Q: The target is a YlxM family DNA-binding protein from Bacillota: MGKFERMALLSDFYGDLLTERQQEVIRFYYEQDLSLGEIAEHLNITRQAVHDILKRAERALEHYEEKLRLLDSFLKEKGASDPQEGR

The starting binder is a nanobody: QVQLQESGGGLVQPGGSLRLSCAASGFVDSNYASSWVRQAPGEGREWVSYISRSGRFRYYADSVKGRFTIARDNVKNTLYLLMDSLKSDDTAVYYCARFRAAPIGLLLRSNSVVWGQGTQVTVSS

The two are predicted to dock like this:
Amino acid sequence: MGKFERMALLSDFYGDLLTERQQEVIRFYYEQDLSLGEIAEHLNITRQAVHDILKRAERALEHYEEKLRLLDSFLKEKGASDPQEGR
Amino acid sequence: QVQLQESGGGLVQPGGSLRLSCAASGFVDSNYASSWVRQAPGEGREWVSYISRSGRFRYYADSVKGRFTIARDNVKNTLYLLMDSLKSDDTAVYYCARFRAAPIGLLLRSNSVVWGQGTQVTVSS
Repeated sequence: MGKFERMALLSDFYGDLLTERQQEVIRFYYEQDLSLGEIAEHLNITRQAVHDILKRAERALEHYEEKLRLLDSFLKEKGASDPQEGR
Repeated sequence: QVQLQESGGGLVQPGGSLRLSCAASGFVDSNYASSWVRQAPGEGREWVSYISRSGRFRYYADSVKGRFTIARDNVKNTLYLLMDSLKSDDTAVYYCARFRAAPIGLLLRSNSVVWGQGTQVTVSS
């Protein structure tokens, strides 16, 4: 699974746990395909500030997945590719 | 609160097609990922399909892959399931769900999932 798809799914699962500004940047970048420069222009902040917000958001999303494993569980369920003896 | 209403179910012959709709009302936006789930008589609920919040990524259970298509119309606030090449094994009540996390709330509190009332699909000759 590529990084872009992974971040989009993690945002679906954990996005509400991010700050409002982090959610806004994540959505512009991963949902609307805006570049960092385009996001910076939209938000009237520097491109570096956008990059920093995005990186912090990505780390937070990975941290939540590390603890909760919701995406990992979803991927096992959707594939049914490892049919363990489920009870 | 979001309220969901499924429609489009019915009786169809094997090999036939149906389009299920799930209309959303109340507070609605594109912030929720969505799923179709089905339940055959005497069985547990089986996840069918998932569409990401952006609509960019779509996933299907192996049992329906290649035959079913999930779609969403954000203008109408409506989720669709296009079902082709229907088989008797597809007979079930179909539910749409909106949730903040993974399809089927087995991993999170189930009260974070909004369900519709269900629509019956029956595939028989």

Where do they meet?

A: On a mostly helical target surface, with hydrophobic L9, F13 and F74 and acidic E5, D12, E31 and D33. The binder's CDR2 loop supplies most contacts, helped by CDR3 and framework residue W47. Numbering is sequential, rather than by an antibody scheme. Every structure and effect on binding here is a computational prediction, not a measurement.

Q: With the starting design as the reference, does R53N/A101M improve binding?

A: No, a regression is predicted. Binder R53 forms salt bridges with target D12 and E31, which neutral asparagine cannot keep. That may explain the loss, but A101, which grazes target F13, also changes, and the variant has no reliable pose.

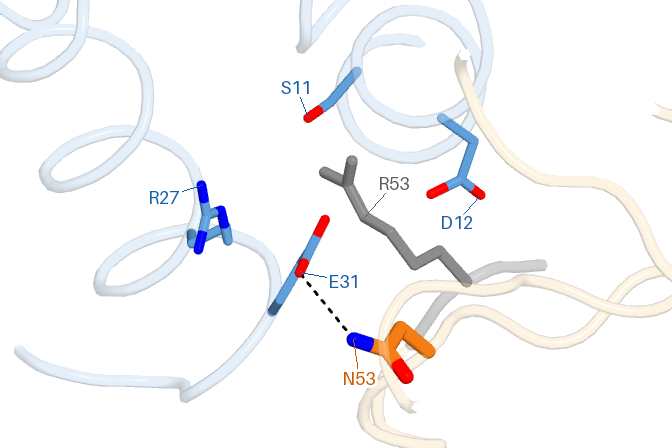
R53N is shown with target S11, D12, R27 and E31, the old side chain gray, the new one orange and target residues blue. Here and below, any dashes link polar atoms that lie close in one sampled model; some don't hold up in repeat predictions, and the text doesn't count them.

Q: Does binding rise after S52H/R53Y/F57Y?

A: No, it is predicted to fall. Binder S52 lies close to target L9 and D12, and F57 rests against target F4, E5 and A8. Crowding at 52 or losing R53's charge could be responsible, though the new placement is uncertain.

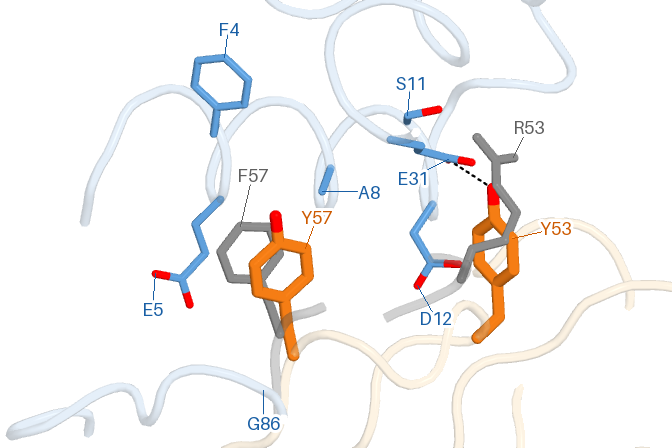
R53Y and F57Y appear with target F4, E5, A8, S11, D12, E31 and G86.

Q: If the binder carried S54Y/F57R/Y59D, would binding get stronger?

A: No, it would be expected to weaken. Binder S54 touches target E31, while Y59 hydrogen-bonds to target E5 and lies against L9, F74 and K78. The new contacts are unresolved, but trading the rings at 57 and 59 for charges probably sacrifices packing.

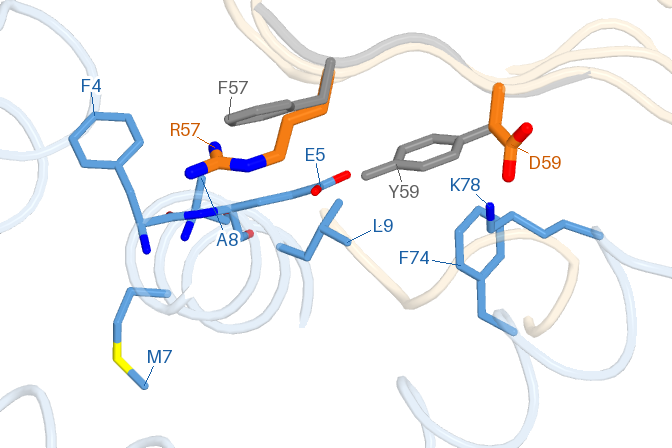
F57R and Y59D are overlaid on the earlier pose, with target F4, E5, M7, A8, L9, F74 and K78.

Q: Would N31V/R53Y/R100N outcompete the reference?

A: No, it is predicted to lose. Binder N31 has no steady contact, but R53 pairs with target acids and R100 brushes target D12 and D16. Removing positive charge plausibly suits this patch poorly, though no dependable pose confirms it.

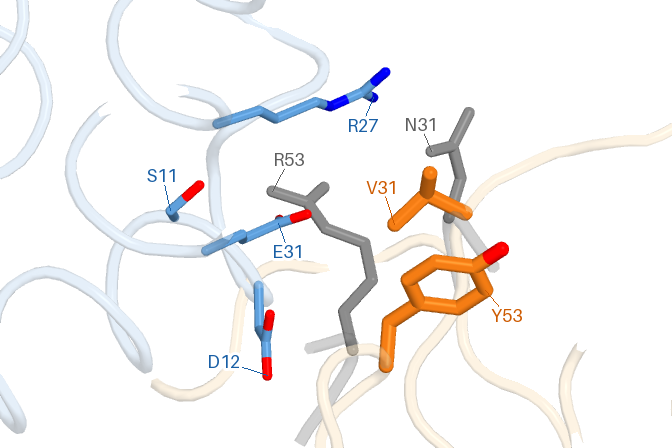
R53Y and N31V are overlaid on the earlier pose, with target S11, D12, R27 and E31.

Q: Is R56G/R100K an improvement?

A: No, it is a computed regression. Binder R56 touches target F4, hydrogen-bonds to the E31 backbone and forms a salt bridge with D33. Glycine has no side chain to do this, a likely cost, although R100K may contribute and the variant cannot be placed reliably.

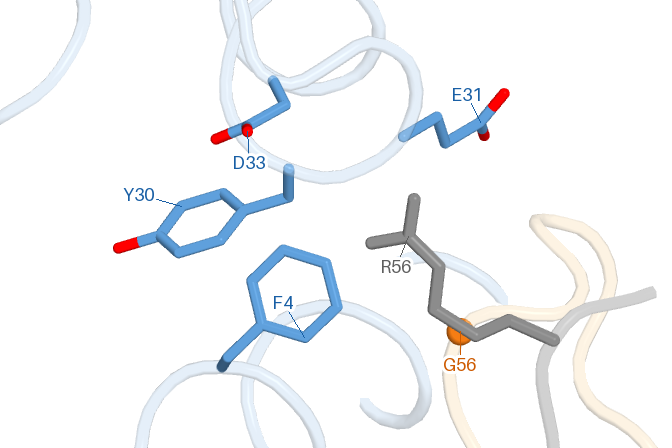
R56G appears with target F4, Y30, E31 and D33.

Q: Does binding rise after F57Y alone?

A: Yes, it is predicted to rise, and this becomes the reference. Tyrosine keeps the ring against target E5 and A8 and adds a hydroxyl. Binder residues 56 and 57 both leave target F4, while R53 settles against target R27. The hydroxyl may suit this partly polar spot, but no new hydrogen bond explains the gain.

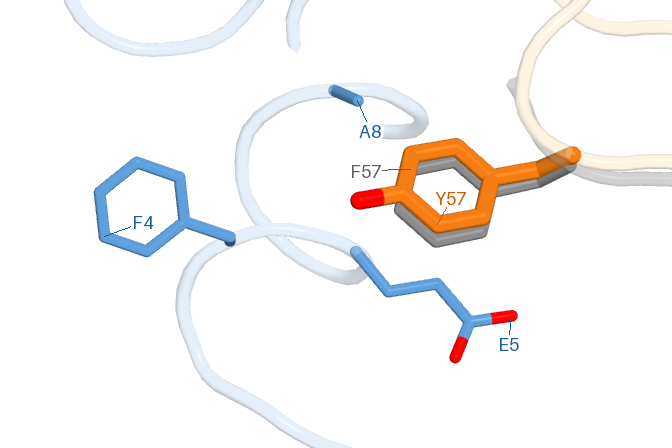
F57Y appears with target F4, E5 and A8.

Q: Would N31R make binding stronger?

A: No, predicted binding stays about the same. Neither side chain at this CDR1 position steadily contacts the target, so the added charge apparently finds no partner.

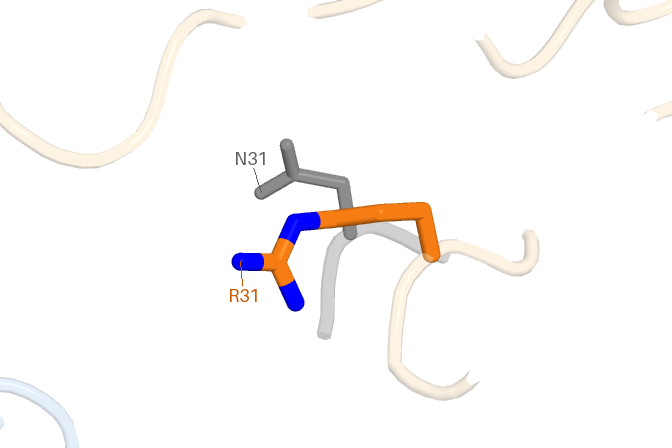
N31R is shown, with no target residue close enough to draw.

Q: Would S30D/Y59W/L108I outcompete the reference?

A: No, it is predicted to lose by a wide margin. Of these binder residues, only Y59 steadily engages the target. Tryptophan lacks its hydroxyl for target E5 and may fit poorly among L9, F74 and K78, though the resulting geometry is unclear.

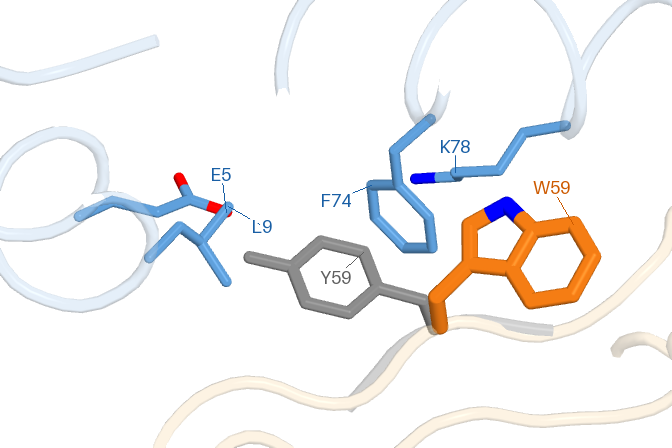
Y59W is overlaid on the earlier pose, with target E5, L9, F74 and K78.

Q: Does R53H/R100I/L106N represent an improvement?

A: No, a large regression is predicted. In the reference, binder R53 lies against target R27 and makes a backbone hydrogen bond with D12, binder R100 forms a salt bridge with target D16, and binder L106 meets target L70. No trustworthy pose emerges, perhaps because CDR2 and CDR3 are disturbed together.

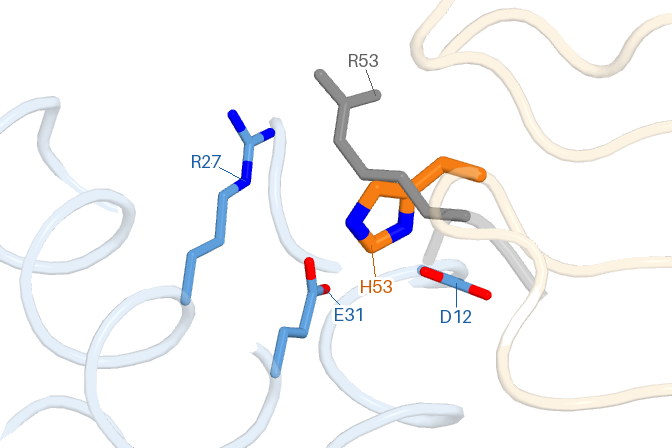
R53H is overlaid on the earlier pose, with target D12, R27 and E31.

Q: Does binding rise after L106Y?

A: No, it stays flat in the prediction. Tyrosine gives up leucine's contact with target L70, but the binder shifts and its I104 takes over there, which may compensate.

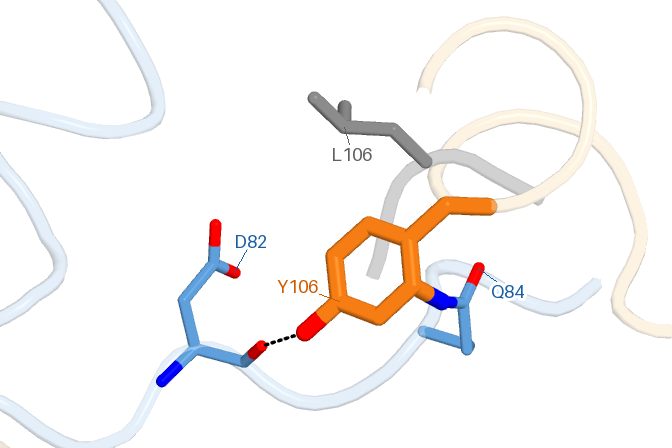
L106Y appears with target D82 and Q84, the old binder overlaid on the new pose.

Q: If the binder carried A101P/P103T/L106N, would it bind more strongly?

A: No, modelled binding weakens. Binder A101 skims target D12, F13 and L70, while P103 sits against target F13 and F74, and L106 against target L70. Polar replacements may loosen this hydrophobic packing, and proline at 101 may distort the loop, but the new arrangement is uncertain.

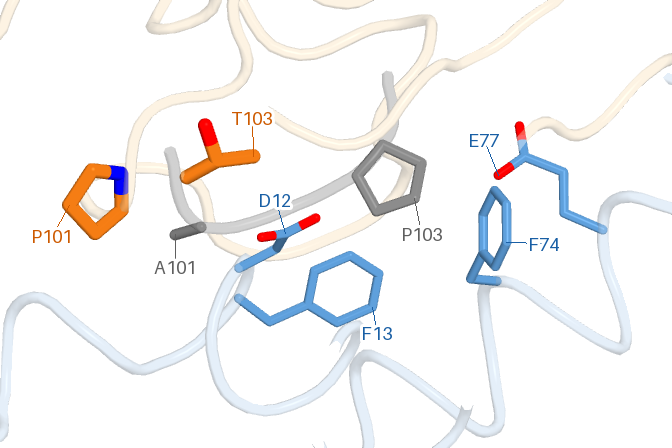
A101P and P103T are overlaid on the earlier pose, with target D12, F13, F74 and E77.

Q: Would F99L/I104P outcompete the reference?

A: Yes, the prediction suggests it would, and both substitutions carry forward. Binder I104 only grazes target E77, whereas P104 rests against target F13, a good partner for its nonpolar ring. Position 99 has no steady contact either way. Binder Y50 gains target L9, while R100 loses its salt bridge with target D16. Better packing may outweigh that loss, but neither substitution is isolated.

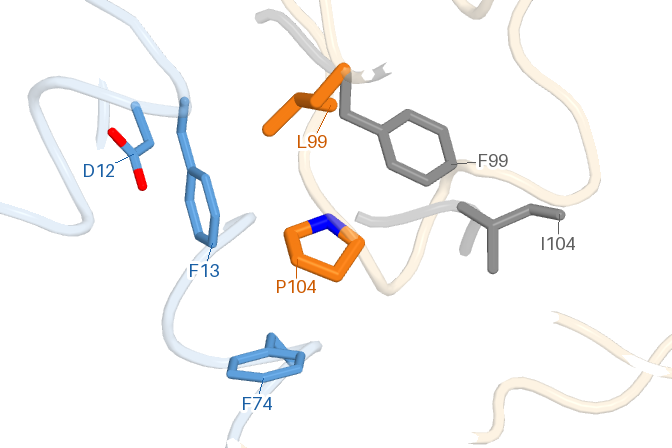
I104P and F99L appear with target D12, F13 and F74, the old binder overlaid on the new pose.

Q: Is R53N/A102F an improvement?

A: No, it is a large predicted regression. Asparagine cannot keep binder R53's salt bridge with target E31, and phenylalanine adds bulk where A102 just reaches target F13. Either could hurt, and no reliable pose separates them.

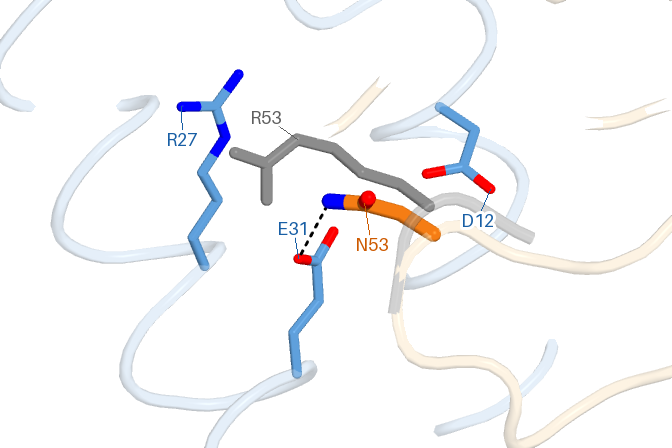
R53N appears with target D12, R27 and E31.

Q: Does binding rise after P103S/P104G/L106D?

A: No, computed binding stays about level, so the reference stands. Both binder prolines contact target F13, and P103 and L106 contact target L70. The pose shifts and none of the replacements holds a steady contact, so the contacts do not explain this tolerance.

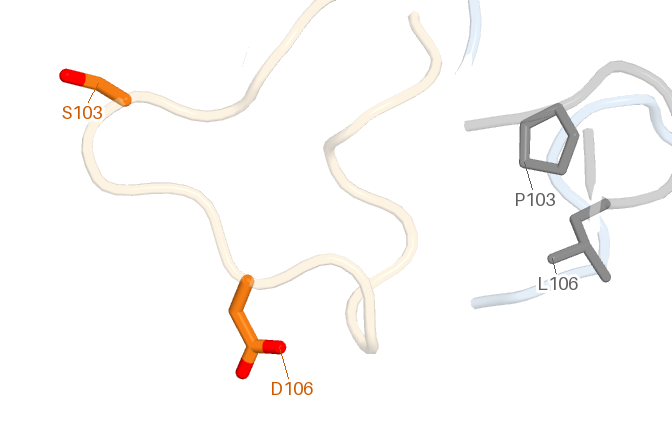
P103S and L106D are shown with the old binder overlaid on the new pose and no target residue close enough to draw.

Q: Would N31R/P103T/L106N strengthen binding?

A: No, it would be expected to weaken sharply, with no clear placement. Binder N31 has no steady partner, while P103 and L106 cover target F13 and L70. Yet the previous trial tolerates losing those contacts, so lost packing alone cannot explain this.

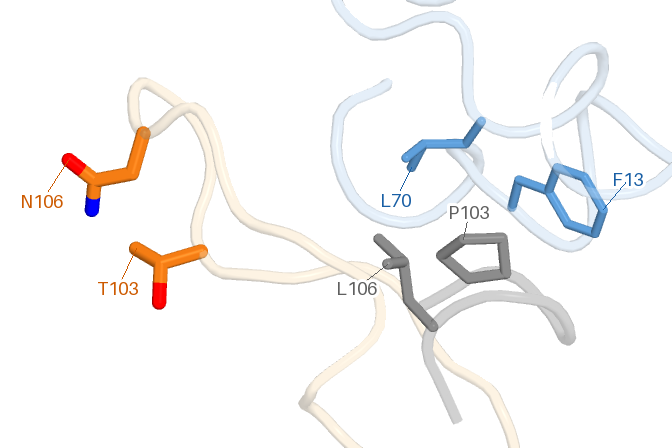
P103T and L106N are overlaid on the earlier pose, with target F13 and L70.

Q: Would N111L/S112Y/V113D outcompete the reference?

A: Yes, it is predicted to, and it becomes the reference. None of the old residues steadily contacts the target. In a shifted pose, binder L111 and L99 meet target F13, Y112 brushes target F74, and D113 has no steady partner. Binder A101 loosens from target D16, and P103 leaves target F13 and L70. Leucine plausibly suits the aromatic patch, though the substitutions share the credit.

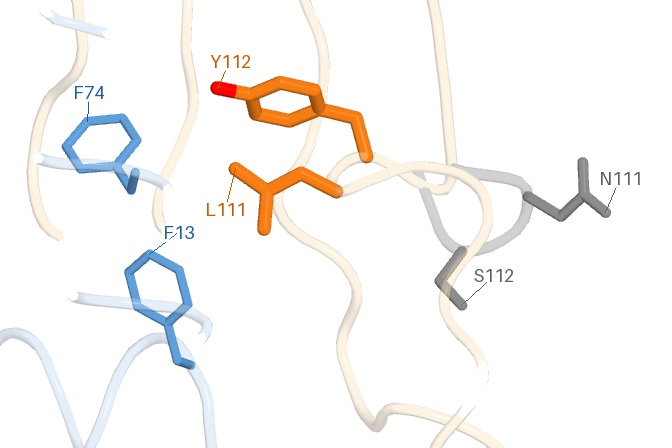
N111L and S112Y appear with target F13 and F74, the old binder overlaid on the new pose.

Q: Does R56K/A101P improve binding?

A: No, a large regression is computed. Lysine keeps the charge binder R56 offers target D33, but may lose the hydrogen bond to target E31. Binder A101 lightly touches target D16, and proline could restrict the loop there. Without a settled pose, the cause stays open.

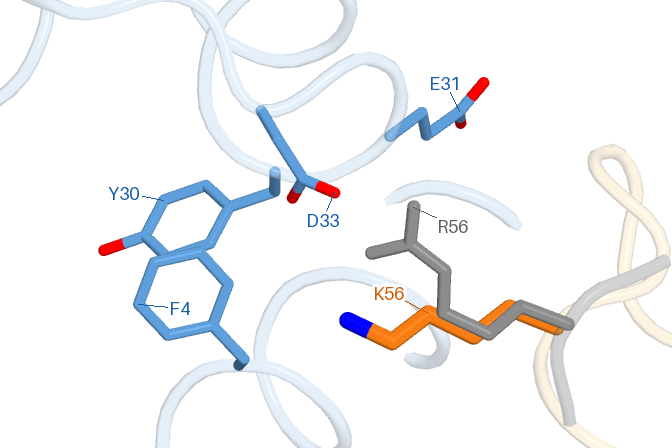
R56K is overlaid on the earlier pose, with target F4, Y30, E31 and D33.

Q: Does binding rise after R56K/P103T/R109G?

A: Yes, it is predicted to rise, and all three carry forward. Binder K56 keeps the salt bridge with target D33 but loses the E31 hydrogen bond. Position 103 trades target L17 for a glancing contact with D16, and 109 has no steady contact before or after. The pose shifts, bringing binder A102, L107 and L111 against target L17, L68 and L70 respectively, which may explain the gain. This also makes A101P the likelier problem in the previous trial.

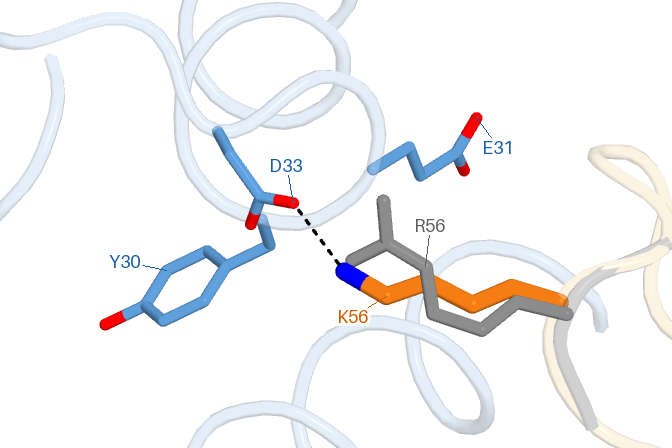
R56K appears with target Y30, E31 and D33.

Q: Which design is best overall?

A: The one carrying F57Y, F99L/I104P, N111L/S112Y/V113D and R56K/P103T/R109G. Its interface is confidently modelled and its predicted binding far exceeds the start's: QVQLQESGGGLVQPGGSLRLSCAASGFVDSNYASSWVRQAPGEGREWVSYISRSGKYRYYADSVKGRFTIARDNVKNTLYLLMDSLKSDDTAVYYCARLRAATPGLLLGSLYDVWGQGTQVTVSS

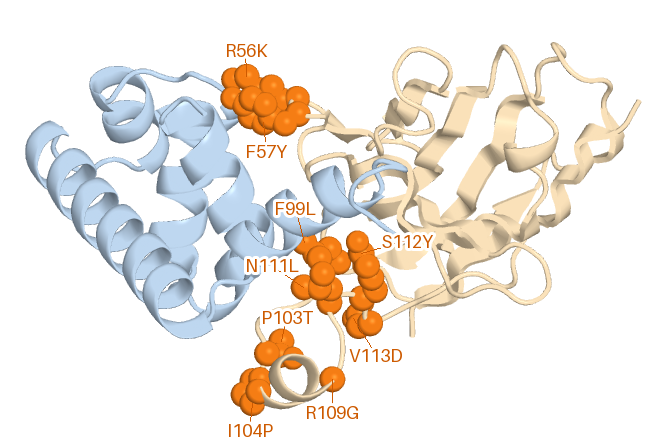
The final complex shows the target in pale blue and the binder in pale orange, with side chains that differ from the start as orange spheres.

Q: What does this target want from a binder?

A: The predictions favor aromatic residues in and beside CDR2: W47 against target F74 and K78, Y57 against target E5 and A8, and Y50 and Y59 combining packing with hydrogen bonds to target D12 and E5 respectively. They favor positive charge near target acids: binder R53 by D12 and E31, lysine or arginine at 56 for D33, and R100 for D16. In CDR3, they favor nonpolar L99, A102, L107 and L111 over target F13, L17, L68 and L70, although that loop can rearrange.

They disfavor variants that replace binder R53 or Y59, strip the side chain from 56, put proline or methionine at 101, or carry L106N. Each of those comes with other substitutions, so these cautions remain inferences.